The starting design was a 123-residue nanobody set against a bacterial enamine/imine deaminase, covering a mostly helical surface and the adjoining loops. All structures and binding outcomes here were predicted computationally; none was measured.

Target: MIERIETGERSSKIVKHNGVVYLTGQVAEGDTIQEQVQTCLDKIDALLIQAGSSREQMLRVTVWLADMDDFAGLNEVWNAWVPTGHAPARACVNAKLARDVLKVEFMVDAAYE

Starting binder: EVQLVESGGGLVQAGGSLRLFCAASGFTSDKYLDAWLRQAPGKRREWVATIIDEEDITYADSVKDRFTISRDNAKNTVSLQMNSLKPEDTAIYFCARYNLRPRKDKNGNSLYWGQGTQVTVSS

The predicted pose of the binder on its target:
Amino acid sequence: MIERIETGERSSKIVKHNGVVYLTGQVAEGDTIQEQVQTCLDKIDALLIQAGSSREQMLRVTVWLADMDDFAGLNEVWNAWVPTGHAPARACVNAKLARDVLKVEFMVDAAYE
Amino acid sequence: EVQLVESGGGLVQAGGSLRLFCAASGFTSDKYLDAWLRQAPGKRREWVATIIDEEDITYADSVKDRFTISRDNAKNTVSLQMNSLKPEDTAIYFCARYNLRPRKDKNGNSLYWGQGTQVTVSS
Repeated sequence: MIERIETGERSSKIVKHNGVVYLTGQVAEGDTIQEQVQTCLDKIDALLIQAGSSREQMLRVTVWLADMDDFAGLNEVWNAWVPTGHAPARACVNAKLARDVLKVEFMVDAAYE
Repeated sequence: EVQLVESGGGLVQAGGSLRLFCAASGFTSDKYLDAWLRQAPGKRREWVATIIDEEDITYADSVKDRFTISRDNAKNTVSLQMNSLKPEDTAIYFCARYNLRPRKDKNGNSLYWGQGTQVTVSS
């Protein structure tokens, strides 16, 4: 059975099925890459606990950067956040994002029990 | 020692109220995500409510308008006011805390759980 949480017109914030949690793409406003990443990770933490999951249960994380010059700034915040020994399968690539103000977007899949 | 301790559980008749407390001690972060979750017999742990700050509070649909989460930073407590209780609210209630700033404490941990407090709602 597919469980959908906080379902809007175009997306659900959380979809759960067969032991996997799928989070909607996370973006945030902020003047710097560090601010946007910090806010996105706060939102991811909130959605993970809401879904019955945790940082340690992340499976895959896809990161899109508007500008790859922000890779170091992203990793500064990410490395402080990711649980030691439980890093997810992460990909980080360049992409044009939906709005010019956005520097980063995260897509997170996680396990749940 | 870093710990969360729940209290305030008990037996109450349907339609009644209870207030749960989560006492936090030993935490050194500047910002937290606090949540209440519950586990009914034979069911998976279910999320109930989250508070990050006064403007960032969310609730499960099953408890909206009946439960209120709050936090007293001066007393290091998180509360869950539960009104209009139903038999289906019967569960062990757990508080949980994420360290958000810094994201891990000096023990390398980011998420802590309390031991739980039993709430039983009789019909």

Numbering runs sequentially along each chain, not by an antibody scheme. Binder Lys31 in CDR1, with Arg101 and Arg103 in CDR3, formed salt bridges to target Asp42. Binder Leu33 lay against target Asp45 and Ala46, framework side chains covered target Ile49 and Gln50, and CDR3 reached the target loops bearing Arg55 and Val82.

Step 1 was Y98E+K104W, in CDR3. Tyr98 had touched target Asp45, Ile49 and Arg55, and Lys104 had hydrogen-bonded to the target's Val82 backbone. Per the prediction, the pair appeared neutral and was not kept. Glu98 paired with target Arg55 but sat near Asp45, while Trp104 met target Arg55, Trp81 and Pro83. Gains and repulsion may have cancelled.

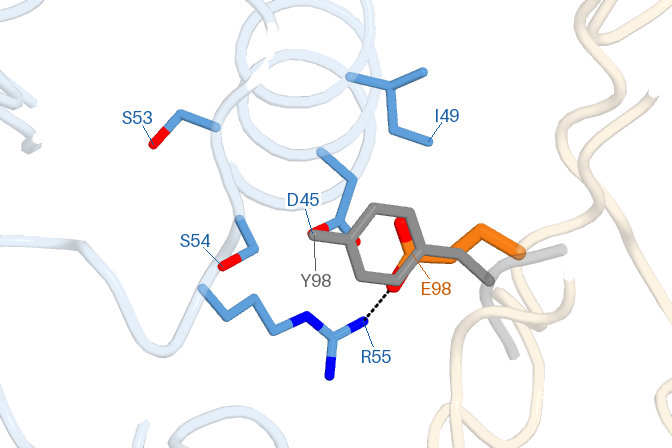
Y98E beside target Asp45, Ile49 and Arg55, with the old side chain gray, the new one orange and target residues blue. Here and below, any dashes link polar atoms that lie close in one sampled model; the text counts only contacts that most of the models share.

Step 2, R101D+R103Y, replaced both arginines paired with target Asp42. Relative to the incumbent (the best design so far), it was predicted to strongly disfavor complex formation. No reliable pose emerged. Removing two positive charges and adding a carboxylate near an aspartate was a plausible cause.

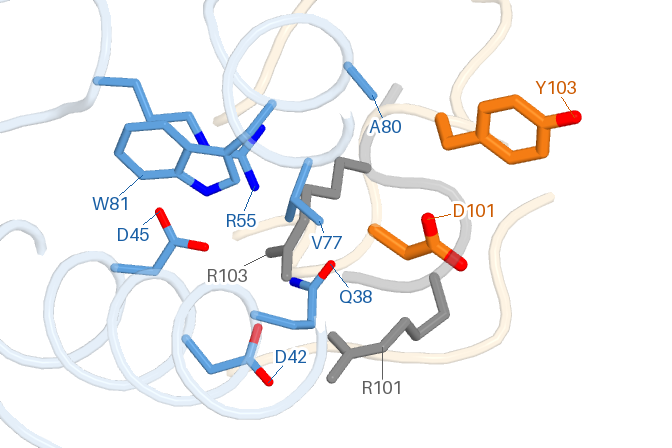
R101D+R103Y near target Gln38, Asp42 and Trp81.

Step 3, R103L, changed just the arginine that also touched target Gln38, Leu41, Ala80 and Trp81. One would expect this variant to bind more weakly than the incumbent. Leucine still met target Ala80 and Trp81, but probably could not replace the salt bridge and the hydrogen bond to Gln38.

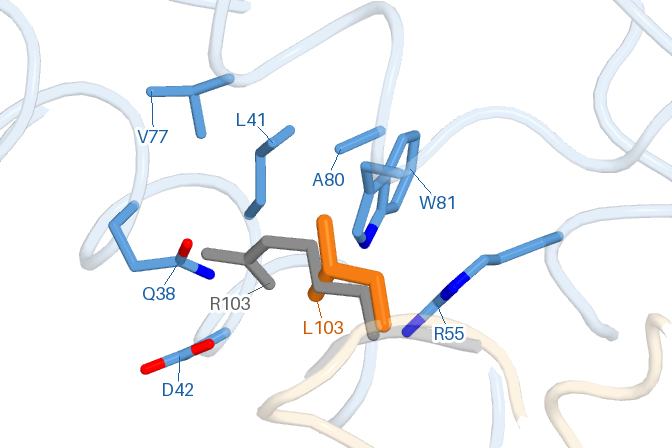
R103L among target Gln38, Asp42, Ala80 and Trp81.

Step 4, S110Y, enlarged a CDR3 serine that grazed target Arg55 and Glu56. Under this variant, the modelled interaction was essentially unaffected, and the incumbent stayed. The ring rested on both residues and target Pro83, and hydrogen-bonded to the Glu56 backbone, so extra contact alone was apparently not enough.

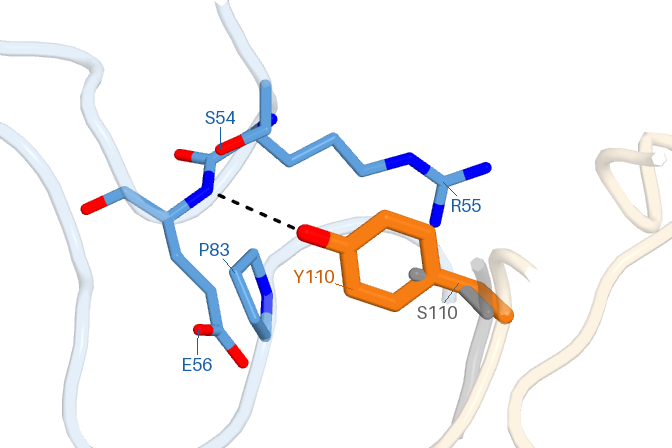
S110Y beside target Arg55, Glu56 and Pro83.

Step 5, L33W, altered the CDR1 leucine lying on target Asp45 and Ala46. Per the run, it appeared to compromise predicted binding severely. The binder could not be placed with confidence, perhaps because an indole was too bulky so close to the helix.

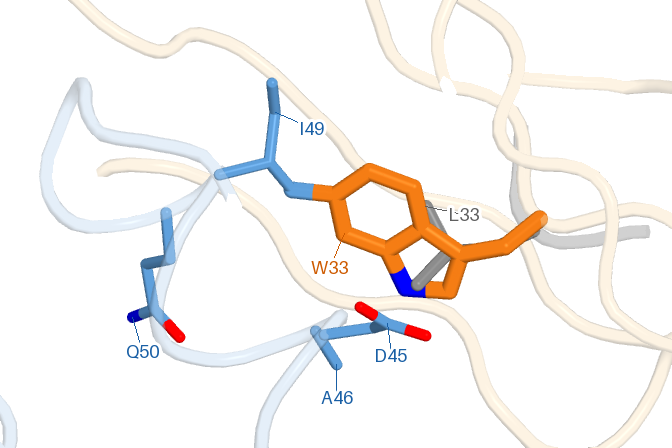
L33W near target Asp45, Ala46 and Ile49.

Step 6, Y98K, removed the ring that spanned target Asp45, Ile49 and Arg55. Relative to the incumbent, it seemed to greatly disfavor the modelled complex. No dependable pose resulted. Lysine may have given up the ring's packing without finding a partner near the positive Arg55.

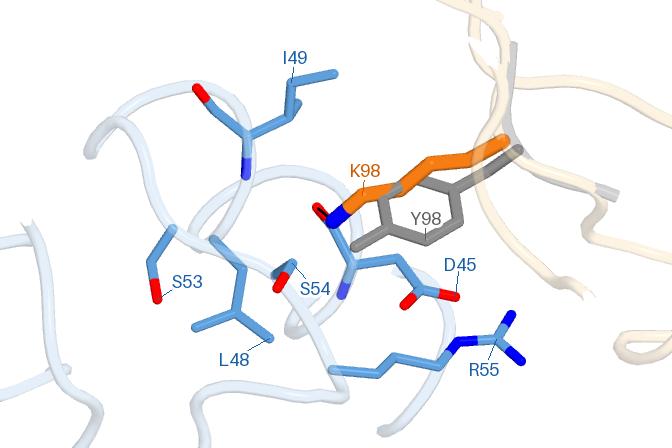
Y98K near target Asp45, Ile49 and Arg55.

Step 7, S110K, returned to the serine at the edge of target Arg55 and Glu56. One would expect this variant to bind far more tightly, and it became the incumbent. Lys110 lay against target Glu56. Binder Leu100 gained a hydrogen bond to target Gln38, and binder Asn109 to target Arg55 and Val82, while binder Arg103 lost its salt bridge. Charge complementarity and a resettled CDR3 may both have helped.

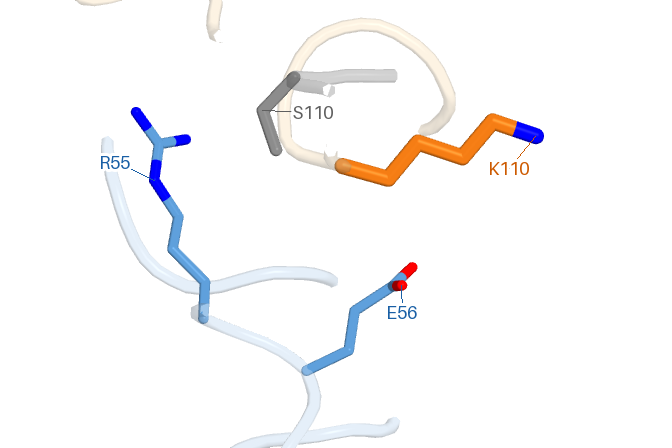
S110K beside target Arg55 and Glu56.

Step 8, R101Y, exchanged the arginine that touched target Gln38 and paired with Asp42. Under this variant, the predicted interaction was disfavored. Tyrosine met target Gln38, Val77 and Ala80 and hydrogen-bonded to Glu76, which apparently did not repay the lost salt bridge.

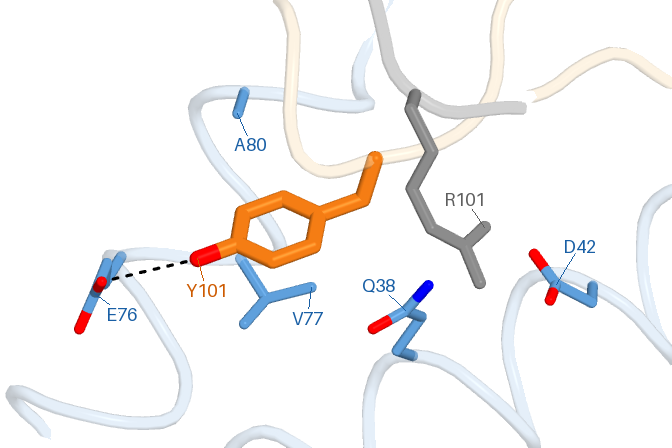
R101Y among target Gln38, Asp42, Glu76 and Ala80.

Step 9 was A96V+G108E, at CDR3 positions that only brushed target Ile49 and Arg55, respectively. Per the prediction, the pair appeared to boost binding, and both were carried forward. Neither new side chain held a steady target contact, so the contacts did not explain the gain, and neither mutation could be credited alone.

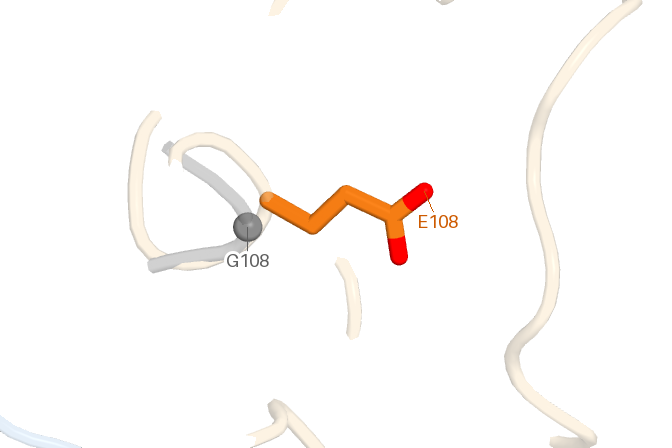
G108E, with no target residue close enough to draw.

Step 10, Y98D, replaced a tyrosine then touching target Asp45, Ile49, Ser54 and Arg55. Relative to the incumbent, it seemed to disfavor complex formation in the model. Aspartate paired with target Arg55, but lost packing and the nearby negative charge of Asp45 probably outweighed that.

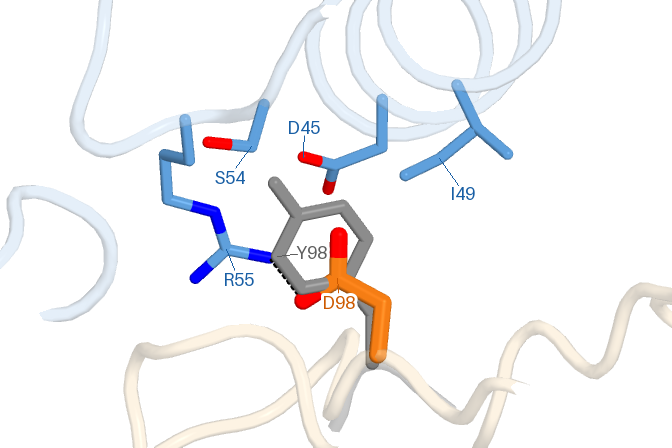
Y98D beside target Asp45, Ile49 and Arg55.

Step 11, N99Q, lengthened a CDR3 residue whose backbone hydrogen-bonded to target Arg55. One would expect weaker binding than with the incumbent. Gln99 scarcely reached Arg55. Since the lost bond came from the main chain, asparagine may have served by shaping the loop.

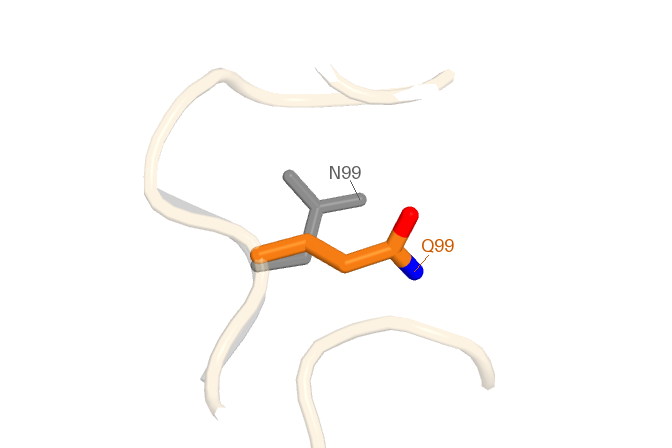
N99Q, with no target residue within drawing distance.

Step 12, L33D+R101H, changed the leucine on target Asp45 and Ala46 and the arginine on target Gln38 and Asp42. Under this variant, the computed interaction was heavily disfavored, with no trustworthy pose. An acidic helix would plausibly resist both an added carboxylate and a mostly neutral histidine in place of arginine.

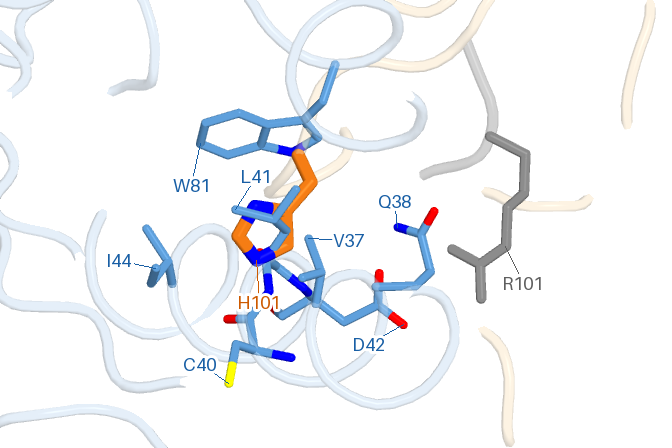
R101H, with the variant laid onto the earlier design's pose, near target Gln38, Leu41 and Asp42.

Step 13, R101G, removed the side chain facing target Gln38 and Asp42. Per the run, it appeared to compromise predicted binding. Glycine hardly touched either residue, and binder Leu100 lost its backbone bond to Gln38. The missing charge and a looser loop were likely contributors.

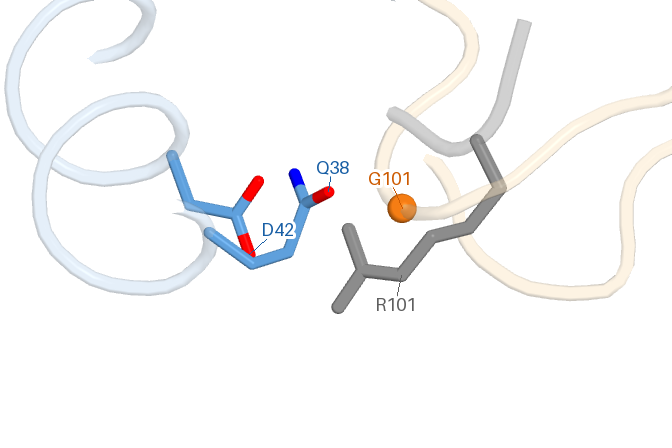
R101G opposite target Gln38 and Asp42.

Step 14, Y98R, again replaced the ring lying across target Asp45, Ile49, Ser54 and Arg55. Relative to the incumbent, it was predicted to favor complex formation, and it was kept. Arg98 lay against target Arg55 despite their like charges and formed a salt bridge with Glu56. Binder Pro102 and Asn109 gained contacts with target Trp81. Lysine had fared badly here, though in an earlier background, so arginine's reach and flat guanidinium group may have mattered beyond charge.

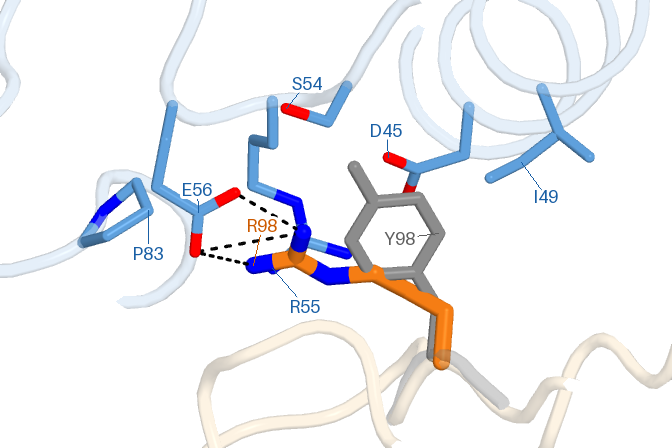
Y98R among target Asp45, Arg55 and Glu56.

Step 15, D56N+R101G, combined a change at the binder's own Asp56, a CDR2 residue without steady target contact, with removal of the arginine on target Asp42. One would expect this variant to bind more weakly than the incumbent. Neither new residue engaged the target. Given step 13, the glycine probably sufficed to explain the drop.

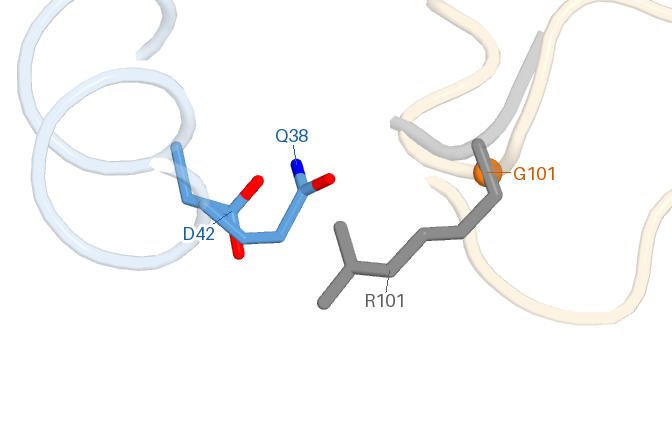
R101G near target Gln38 and Asp42.

Step 16, N109F, replaced a CDR3 asparagine that hydrogen-bonded to target Arg55 and the Trp81 backbone and rested on Pro83. Under this variant, the predicted interaction was strongly disfavored. Phenylalanine only skimmed target Glu56 and Ala80, presumably because its ring could not stand in for the amide's hydrogen bonds.

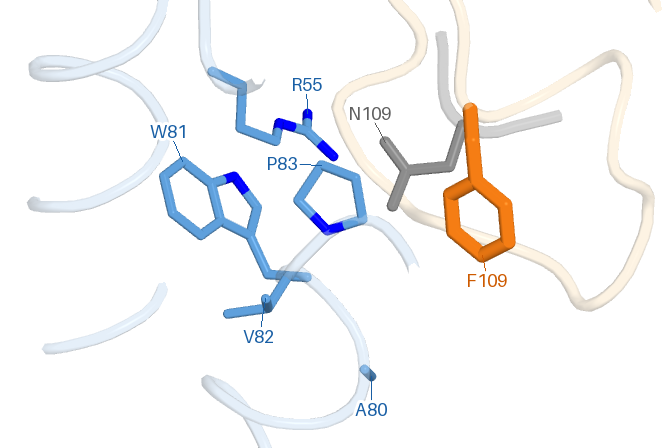
N109F near target Arg55, Trp81 and Pro83.

Step 17, N109T, put threonine at the same site between target Arg55, Trp81 and Pro83. Per the prediction, it appeared to compromise binding. Thr109 made only glancing contact with target Arg55 and Glu56. Although polar, it was probably too short to bridge the asparagine's partners.

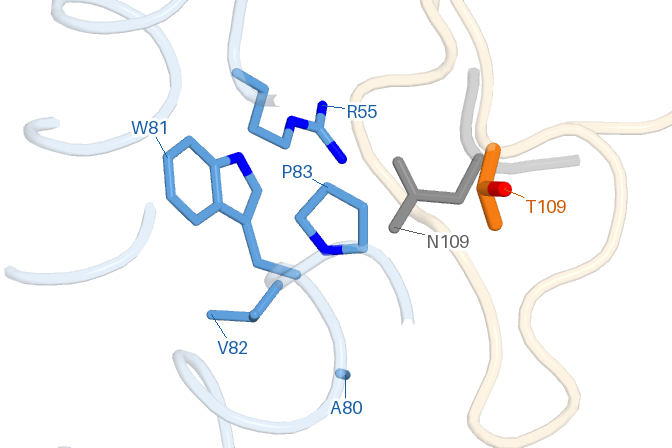
N109T near target Arg55, Trp81 and Pro83.

Step 18, R98Y+N109E, changed the arginine paired with target Glu56 and the asparagine linking target Arg55 and Trp81. Relative to the incumbent, it seemed to sharply disfavor the modelled complex. Tyr98 rested on target Asp45 and Arg55, while Glu109 turned to target Thr84. Losing both sets of polar links was the likely cost.

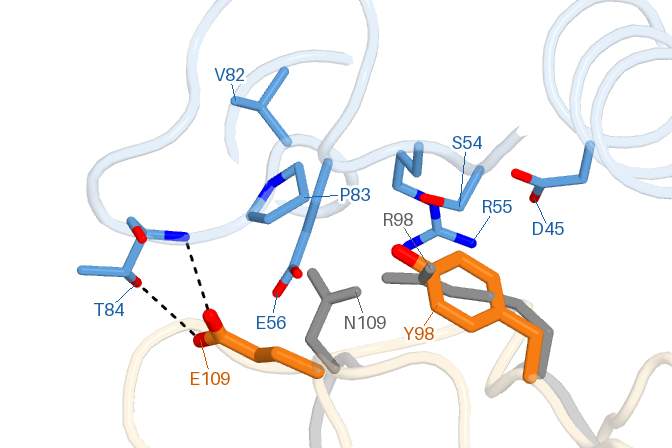
R98Y+N109E among target Asp45, Arg55, Glu56 and Thr84.

Step 19, R98Q+N109Y, altered the same partners of target Arg55, Glu56 and Trp81. One would expect weaker binding than with the incumbent. Gln98 touched target Asp45, and Tyr109 lay on target Glu56 and Pro83. Packing apparently did not make up for the salt bridge and hydrogen bonds, though the two mutations could not be separated.

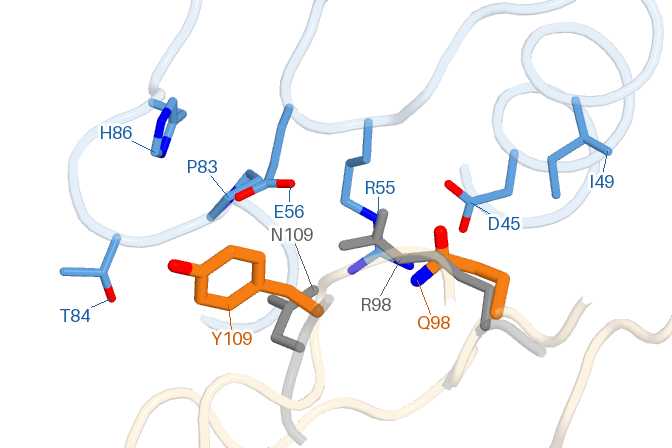
R98Q+N109Y among target Asp45, Arg55, Glu56 and Pro83.

The best design overall was the incumbent from step 14, carrying A96V+Y98R+G108E+S110K. It was predicted to bind far better than the start, with a confidently modelled interface.

Final binder: EVQLVESGGGLVQAGGSLRLFCAASGFTSDKYLDAWLRQAPGKRREWVATIIDEEDITYADSVKDRFTISRDNAKNTVSLQMNSLKPEDTAIYFCVRRNLRPRKDKNENKLYWGQGTQVTVSS

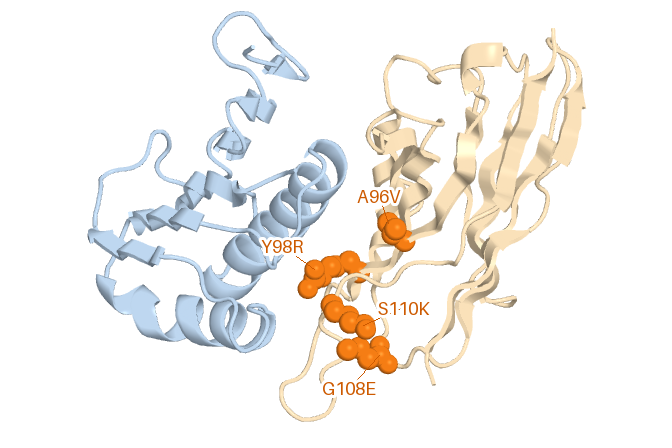
The whole final complex, with the target pale blue, the binder pale orange and side chains that differ from the start as orange spheres.

The predictions favored a binder that met this target's acidic residues with well-placed positive charges: Lys31 and Arg101 at target Asp42, and Arg98 at target Glu56. Lysine at binder position 110 brought the largest gain, and Arg103 was preferred to leucine early on, although neither was among the final design's main contacts. Asparagine was favored at binder positions 99 and 109, supporting hydrogen bonds to target Arg55 and, from 109, the Trp81 backbone. Binder Leu33, Trp47, Leu100 and Leu111 covered the target helix from Asp42 to Gln50, and binder Pro102 rested on target Trp81. Binder Val96 and Glu108 were favored as a pair, for no evident reason.

The predictions argued against tryptophan at binder position 33, aspartate or lysine at 98, and every tested replacement of Arg101, Asn99 or Asn109. Both double mutants that put an aspartate at 33 or 101, facing the acidic helix, fared very poorly. Added aromatic contact brought no predicted gain, and was disfavored where it displaced the salt bridge at 101 or the hydrogen bonds at 109.